Side-chain recognition between a minibinder and a cyclic nucleotide-binding domain-containing protein

The target was a cyclic nucleotide-binding domain-containing protein from Alphaproteobacteria: MESMMVAATQTTRFLPFLDPAEESAVLATAPIKSFDRGQLVLDQNVMLRAIFLIEEGSVRVERKDRDQTIPLALLDAGEFFGEMSFVDGSATSARVIADTPTRLRVIDEATINNLIKKDPSFSGRLYRSIAAILSERLRLTSMHLDCLIEGIDFYSQTRAEIEAAAAKLPGADWRSDLVAAMVDRERKG

The first parent was a 91-residue minibinder: NEEEEEEEEFEEFLEELLEGLQEILEEYAEIDEEDERSDPGYIKLKMMKVFEKIFKKMKKNGKSSKYQKRFKNNFNFLSLIILVYVQKKKQ

Predicted starting complex, target first:
């Protein structure tokens, strides 16, 4: 009863150029998989042609190189992954681990191909939707890179100020201390 | 007056940022040091997601590049403070 109410209020609108009925049809054919916190959802360097939609929960995306793990992304409900390998046929470049209890819909290549076979125009709307999402992700990645570059320069110029403020965390009034540091920083220019 | 309203709006964006960063720090305090989620890389990714959410609102509202740059500078300052703190706790 409670789960039916939650399911009825959850909508996943991740493929923006599909009609709502088309998106519903895609989702209706996609099996649900559930994962506990810490479970491996998708390993790196595997050949898998599917798109994974996060209906509930969150996942960590990371790359394991030698004996190091490199955090790459955090994905929440309403987001998807696996689309790059699906589009270009390459092996996965990263592994995906459930960060919380997570429910995913798995849309495999066979399901997509069957839908295209039934309505060839579906293909155009599907790949336009994927392209739009990849374009947005590229824009966000460019913003992250800009912030990283500016942050390195910023830190080198303001190291003492940043370290003094960090030493006060987690003080009794850390938020007020951060606000005061920010205001003082803007006055100096 | 328009200057006062724009500054109030900017302060509202900064408050949203501080609230998001506060939540990240509170979660961090509850995570064991051995937990993968305490990795500074994951803390940085969480802060970037808060920034993305707010920055998208600014662009949607048509805020100038100078306004956006000012906000980005505040994010860089605050996020670096948090990252330095987190990295020192790992030592």
């Amino acid at each position: 009863m409670e789960s039916m109410m939650v399911a009825a209020t959850q909508t996943t609108r991740f493929l923006p150029f599909l009609d709502p009925a088309e998106e519903s049809a895609v989702l209706a054919t996609a099996p649900i998989k559930s994962f506990d916190r810490g479970q491996l959802v998708l390993d790196q360097n595997v050949m898998l042609r599917a798109i994974f939609l996060i209906e509930e929960g969150s996942v960590r995306v990371e790359r394991k190189d030698r004996d190091q793990t490199i955090p790459l992304a955090l994905l929440d409900a309403g987001e998807f992954f696996g689309e790059m390998s699906f589009v270009d046929g390459s092996a996965t470049s990263a592994r995906v681990i459930a960060d919380t209890p997570t429910r995913l819909r798995v849309i495999d290549e066979a399901t997509i191909n069957n839908l295209i076979k039934k309505d060839p125009s579906f293909s155009g709307r599907l790949y336009r939707s994927i392209a739009a999402i990849l374009s947005e992700r590229l824009r966000l990645t460019s913003m992250h890179l800009d912030c990283l570059i500016e942050g390195i320069d910023f830190y080198s110029q303001t190291r003492a100020e940043i370290e003094a403020a960090a030493a006060k965390l987690p003080g009794a009034d850390w938020r007020s201390d951060l606000v005061a540091a920010m205001v003082d920083r803007e006055r100096k220019g | 007056n328009e200057e006062e309203e724009e500054e109030e709006e900017f302060e509202e964006f900064l408050e949203e940022l501080l609230e998001g960063l506060q939540e990240i720090l509170e979660e961090y305090a509850e995570i064991d040091e051995e937990d993968e989620r305490s990795d500074p890389g994951y803390i940085k990714l969480k802060m970037m997601k808060v920034f993305e959410k707010i920055f998208k609102k600014m662009k949607k509202n048509g805020k100038s590049s100078k306004y956006q740059k000012r906000f980005k500078n505040n994010f860089n300052f605050l996020s670096l403070i948090i990252l330095v703190y987190v990295q020192k706790k790992k030592q």

The site spanned strands and helices. The binder's second helix lay across the target's P71–L74 strand and its helical residues L140, M143 and C147. The third helix followed a largely nonpolar target surface including F154, I162 and M182, while the first met target W174, R175 and V179. All structures and binding outcomes described here were predicted by computation, not measured.

The first design combined L18A and F77Y. In the first helix, L18 had touched target V179; in the third, F77 had nestled among target F154, E161, I162, A181, M182 and R185. The prediction flagged no likely change in affinity. Y77 hydrogen-bonded to target E161 but lost A181 and M182, and A18 made only faint contact, so gains and losses may have cancelled.

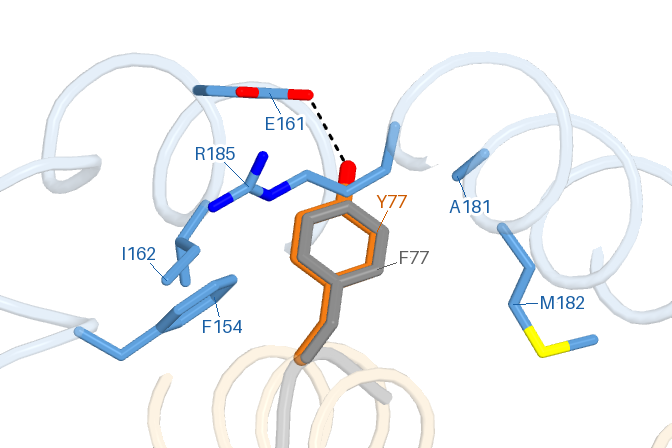
F77Y with target F154, E161, I162, A181, M182 and R185, showing the old side chain gray, the new orange and target residues blue. Dashes in these pictures mark polar contacts in a single prediction; the text goes by what most predictions agree on, which may be fewer bonds.

G41S replaced a second-helix glycine that grazed target P71. Predicted binding afterward was about the same. Serine settled against the proline, but neighboring binder Y42 lost that contact and exchanged hydrogen-bond partners, perhaps offsetting any benefit.

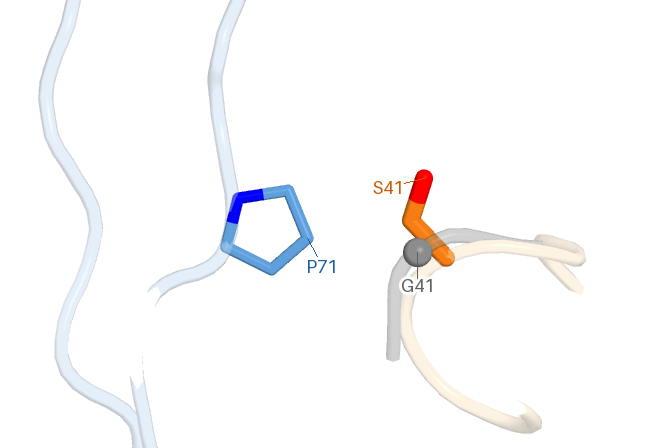
G41S beside target P71.

F51V and L78W altered a second-helix contact with target M143 and C147 and a third-helix contact with target L178 and M182. Computed binding strength seemed level with the parent's. Valine scarcely reached M143, while tryptophan kept leucine's partners and hydrogen-bonded to the L178 backbone, possibly compensating.

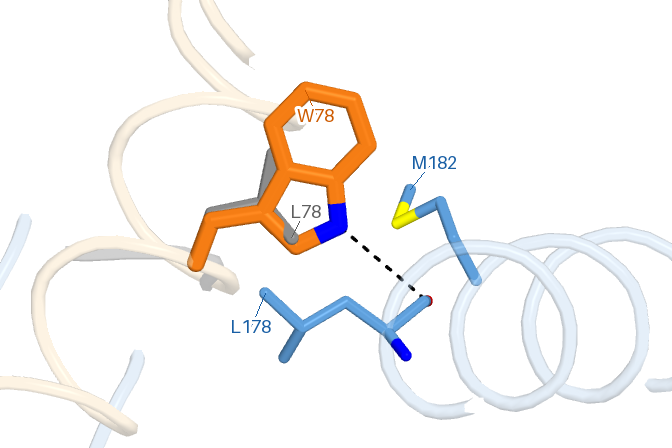
L78W with target L178 and M182.

L45E and Y85K put charges where second-helix L45 had covered target P71 through L74 and third-helix Y85 had met target L169 and P170. This design ranked far below the parent in predicted binding. E45 retained only L74, while K85 touched target L169 and W174 and hydrogen-bonded to the L169 backbone. A carboxylate against a nonpolar strand was a plausible cause, although neither mutation was tested alone.

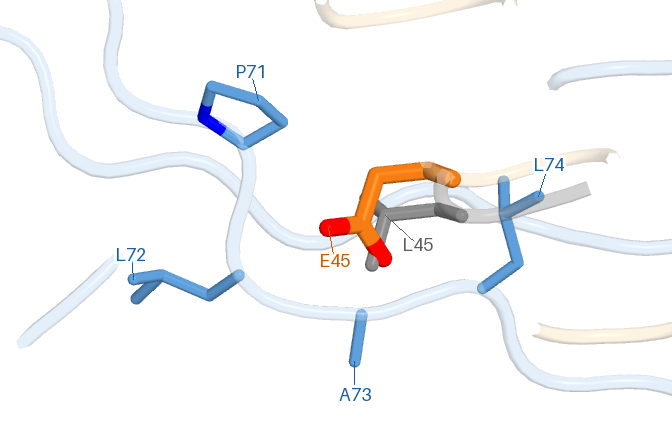
L45E against target P71, L72, A73 and L74.

L18E and N74I replaced the leucine on target V179 and a third-helix asparagine that touched target M182 and hydrogen-bonded to E186. With both in place, the binder roughly matched the parent's predicted affinity. E18 made little contact, and I74 lay against target V183 and E186 without the hydrogen bond. New contacts elsewhere on the first helix may have balanced the losses.

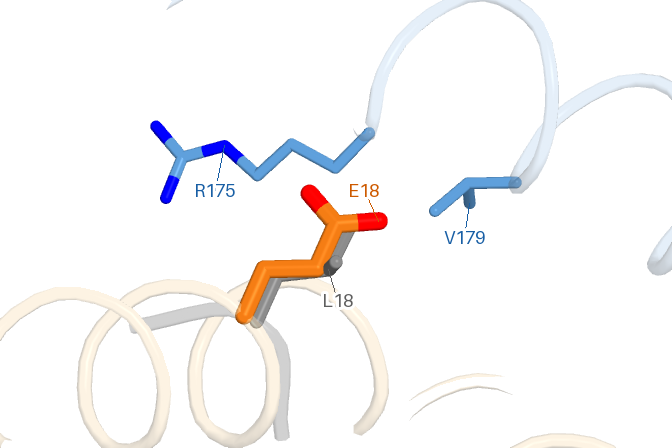
L18E near target R175 and V179.

K46R exchanged a second-helix lysine resting on target L74. The modelled variant probably bound as strongly as the parent. Arginine preserved both charge and contact, which likely explained the tie.

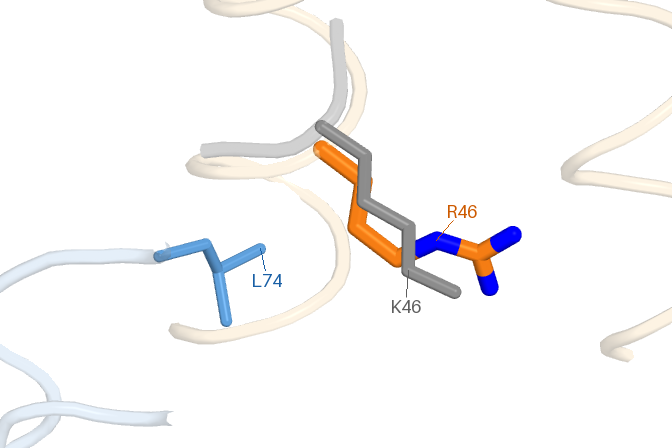
K46R beside target L74.

M48V and L78F changed a second-helix methionine on target H144 and C147 and the leucine on target L178 and M182. The prediction marked the pair as possibly neutral for affinity. V48 kept only H144, and binder E52 lost its hydrogen bond to that histidine, suggesting that neither lost interaction was essential. F78 retained both partners.

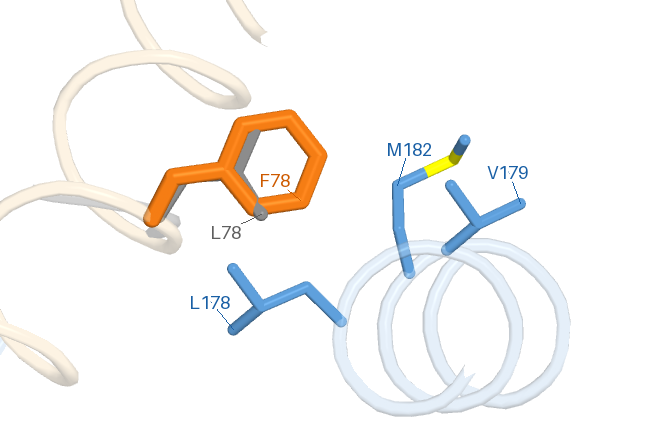
L78F with target L178, V179 and M182.

L21I, in the first helix, and E36S, in the following loop, changed residues that brushed target W174 and R60, respectively. Computed binding was essentially unchanged. I21 pressed against W174 and S36 hydrogen-bonded to R60, but binder Y42 lost its own bond to that arginine, perhaps an even trade.

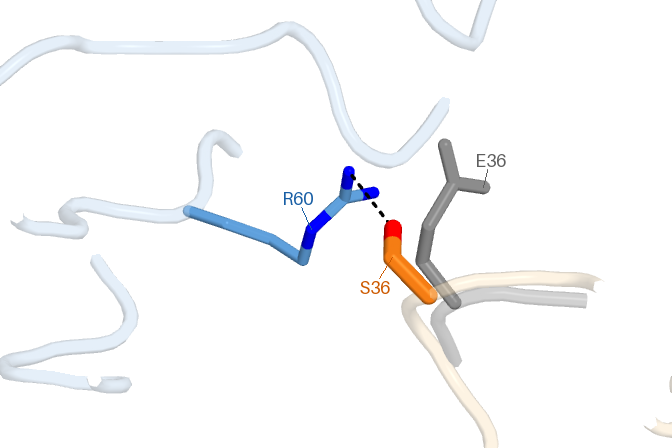
E36S beside target R60.

V84P replaced a third-helix valine lying against target I162 and A166. Predicted binding strength seemed lower than the parent's. Proline held no lasting target contact and, lacking a backbone amide hydrogen, may also have disturbed the helix.

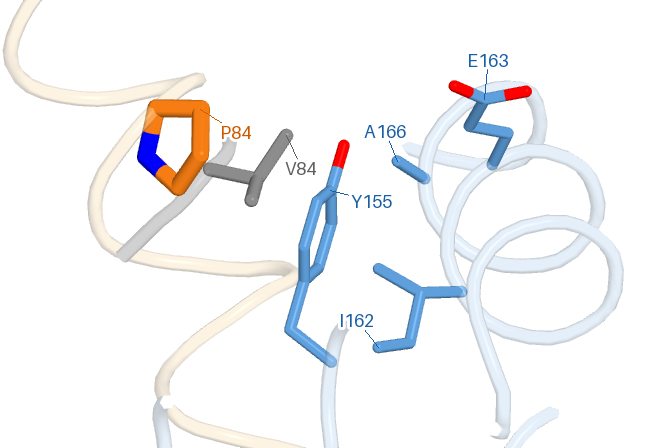
V84P with target Y155, I162, E163 and A166.

L25F and A29L enlarged two first-helix residues, of which L25 had touched target W174 and A29 had lacked a consistent partner. The design likely ranked above the parent in predicted binding, and it became the new parent. F25 spanned target L169, P170 and W174, and L29 joined it on P170. Broader burial of this nonpolar patch probably helped, though the two contributions could not be separated.

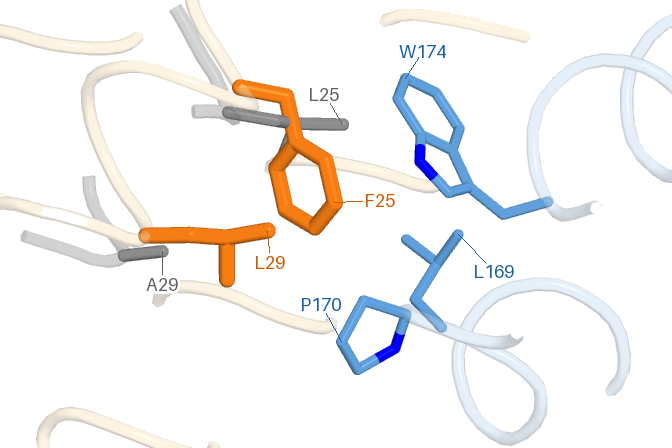
L25F and A29L with target L169, P170 and W174.

K44Y replaced a second-helix lysine that skimmed target L148. With tyrosine in place, the binder was predicted to match its new parent. The ring found no stable partner, suggesting a peripheral position.

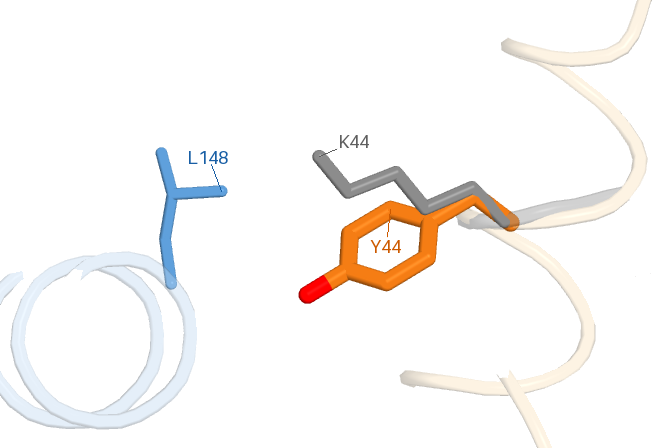
K44Y near target L148.

N76F changed a third-helix asparagine that leaned on target F154. The modelled variant probably bound more strongly, and it became the parent. Phenylalanine kept F154 and also reached target C147, E150 and G151. Because glycine has no side chain, G151 plausibly left a hollow in the target helix that the ring could fill.

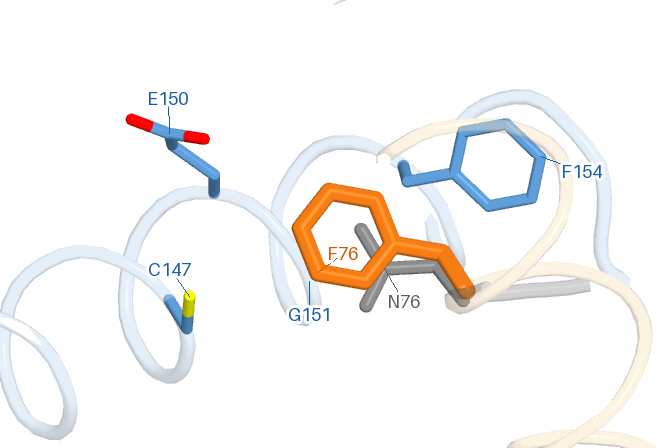
N76F with target C147, E150, G151 and F154.

R37H replaced a binder loop arginine lying near the target's own positively charged R37. The prediction flagged little if any effect on affinity. Histidine relieved the pairing of like charges and hydrogen-bonded to target D99; the contacts did not explain why this brought no gain.

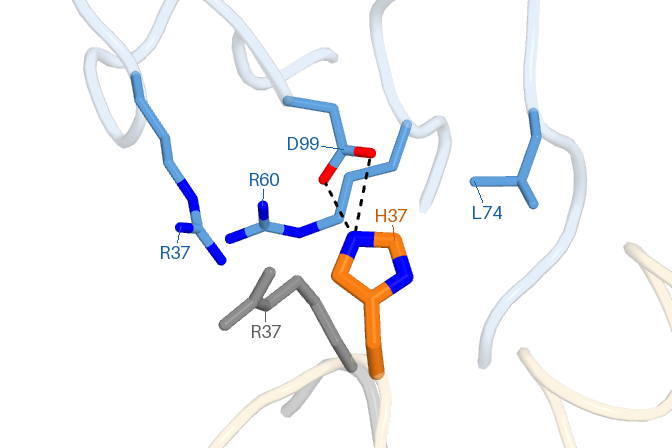
Binder R37H with target R37, R60, L74 and D99.

L18M and F76T changed the leucine on target V179 and the ring on target C147, E150, G151 and F154. Predicted binding afterward was weaker. M18 reached target R175, L178 and V179, whereas T76 retained only F154, as asparagine had. Loss of the ring was the likelier cause, although this design did not isolate it.

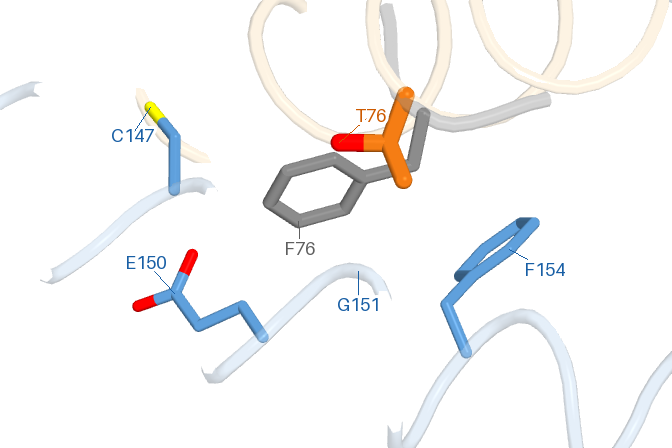
F76T with target C147, E150, G151 and F154.

L18A and E26F, both in the first helix, replaced the leucine on target V179 and a glutamate that grazed target W174. Computed binding strength seemed level with the parent's. Neither new side chain made more than glancing contact, suggesting that these positions contributed little.

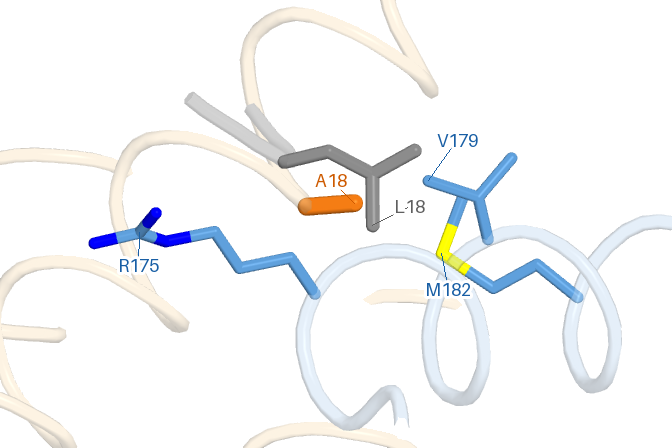
L18A near target R175, V179 and M182.

N74H replaced the asparagine that touched target M182 and hydrogen-bonded to E186. The design likely ranked alongside the parent in predicted affinity. Histidine preserved both interactions and rested against E186, apparently serving the same role.

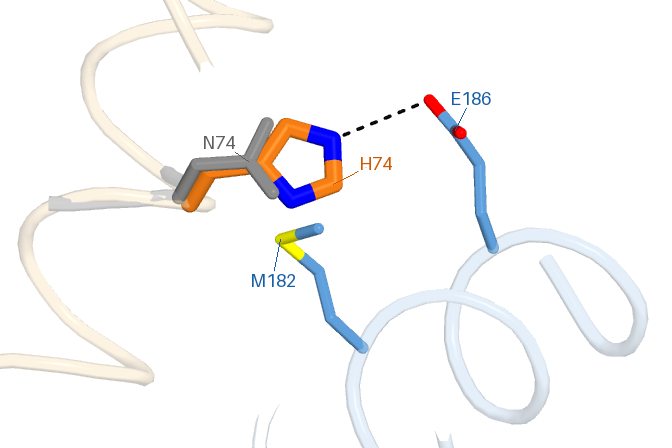
N74H with target M182 and E186.

K88Y changed a lysine late in the third helix that only just reached target E163. With it in place, the binder matched the parent in modelled binding. Tyrosine made no persistent contact and probably lay outside the interface.

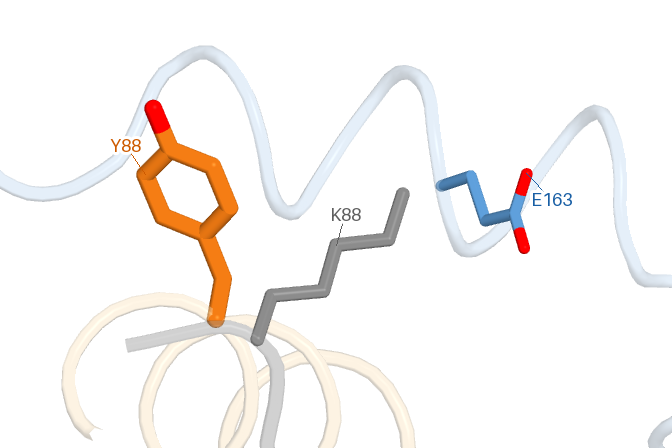
K88Y near target E163.

The best design carried L25F, A29L and N76F and was predicted, with a confidently modelled interface, to bind far better than the starting binder: NEEEEEEEEFEEFLEELLEGLQEIFEEYLEIDEEDERSDPGYIKLKMMKVFEKIFKKMKKNGKSSKYQKRFKNNFFFLSLIILVYVQKKKQ

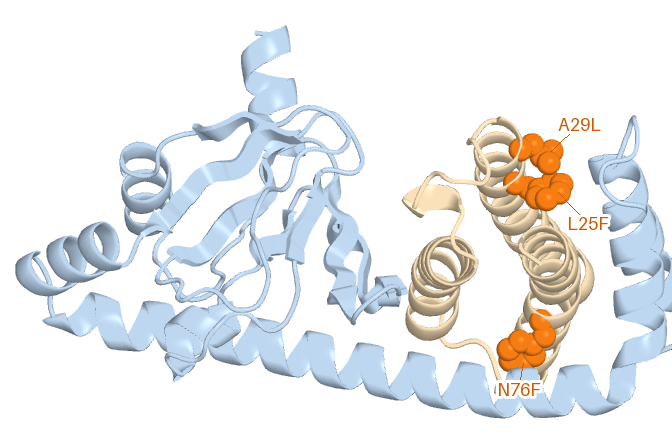
The final complex, with the target pale blue, the binder pale orange and the side chains changed by L25F, A29L and N76F as orange spheres.

For this target, the predictions favored broader nonpolar coverage in two places: an aromatic ring at binder position 76 over target G151 and F154, and larger hydrophobic residues at 25 and 29, taken together, against target L169, P170 and W174. They also favored keeping binder V84 and the pair L45 and Y85. The remaining modelled interface rested largely on hydrophobic binder F77, L80 and I81, on Y42 against the strands, and on salt bridges such as binder K49 with target D76 and E79, although among these only position 77 was varied.

Binder positions 18, 74 and 78 tolerated different side chains, while added hydrogen bonds from the loop and aromatic rings that found no surface brought no predicted gain. The predictions disfavored proline at 84, charges introduced together at 45 and 85, and a small polar side chain at 76.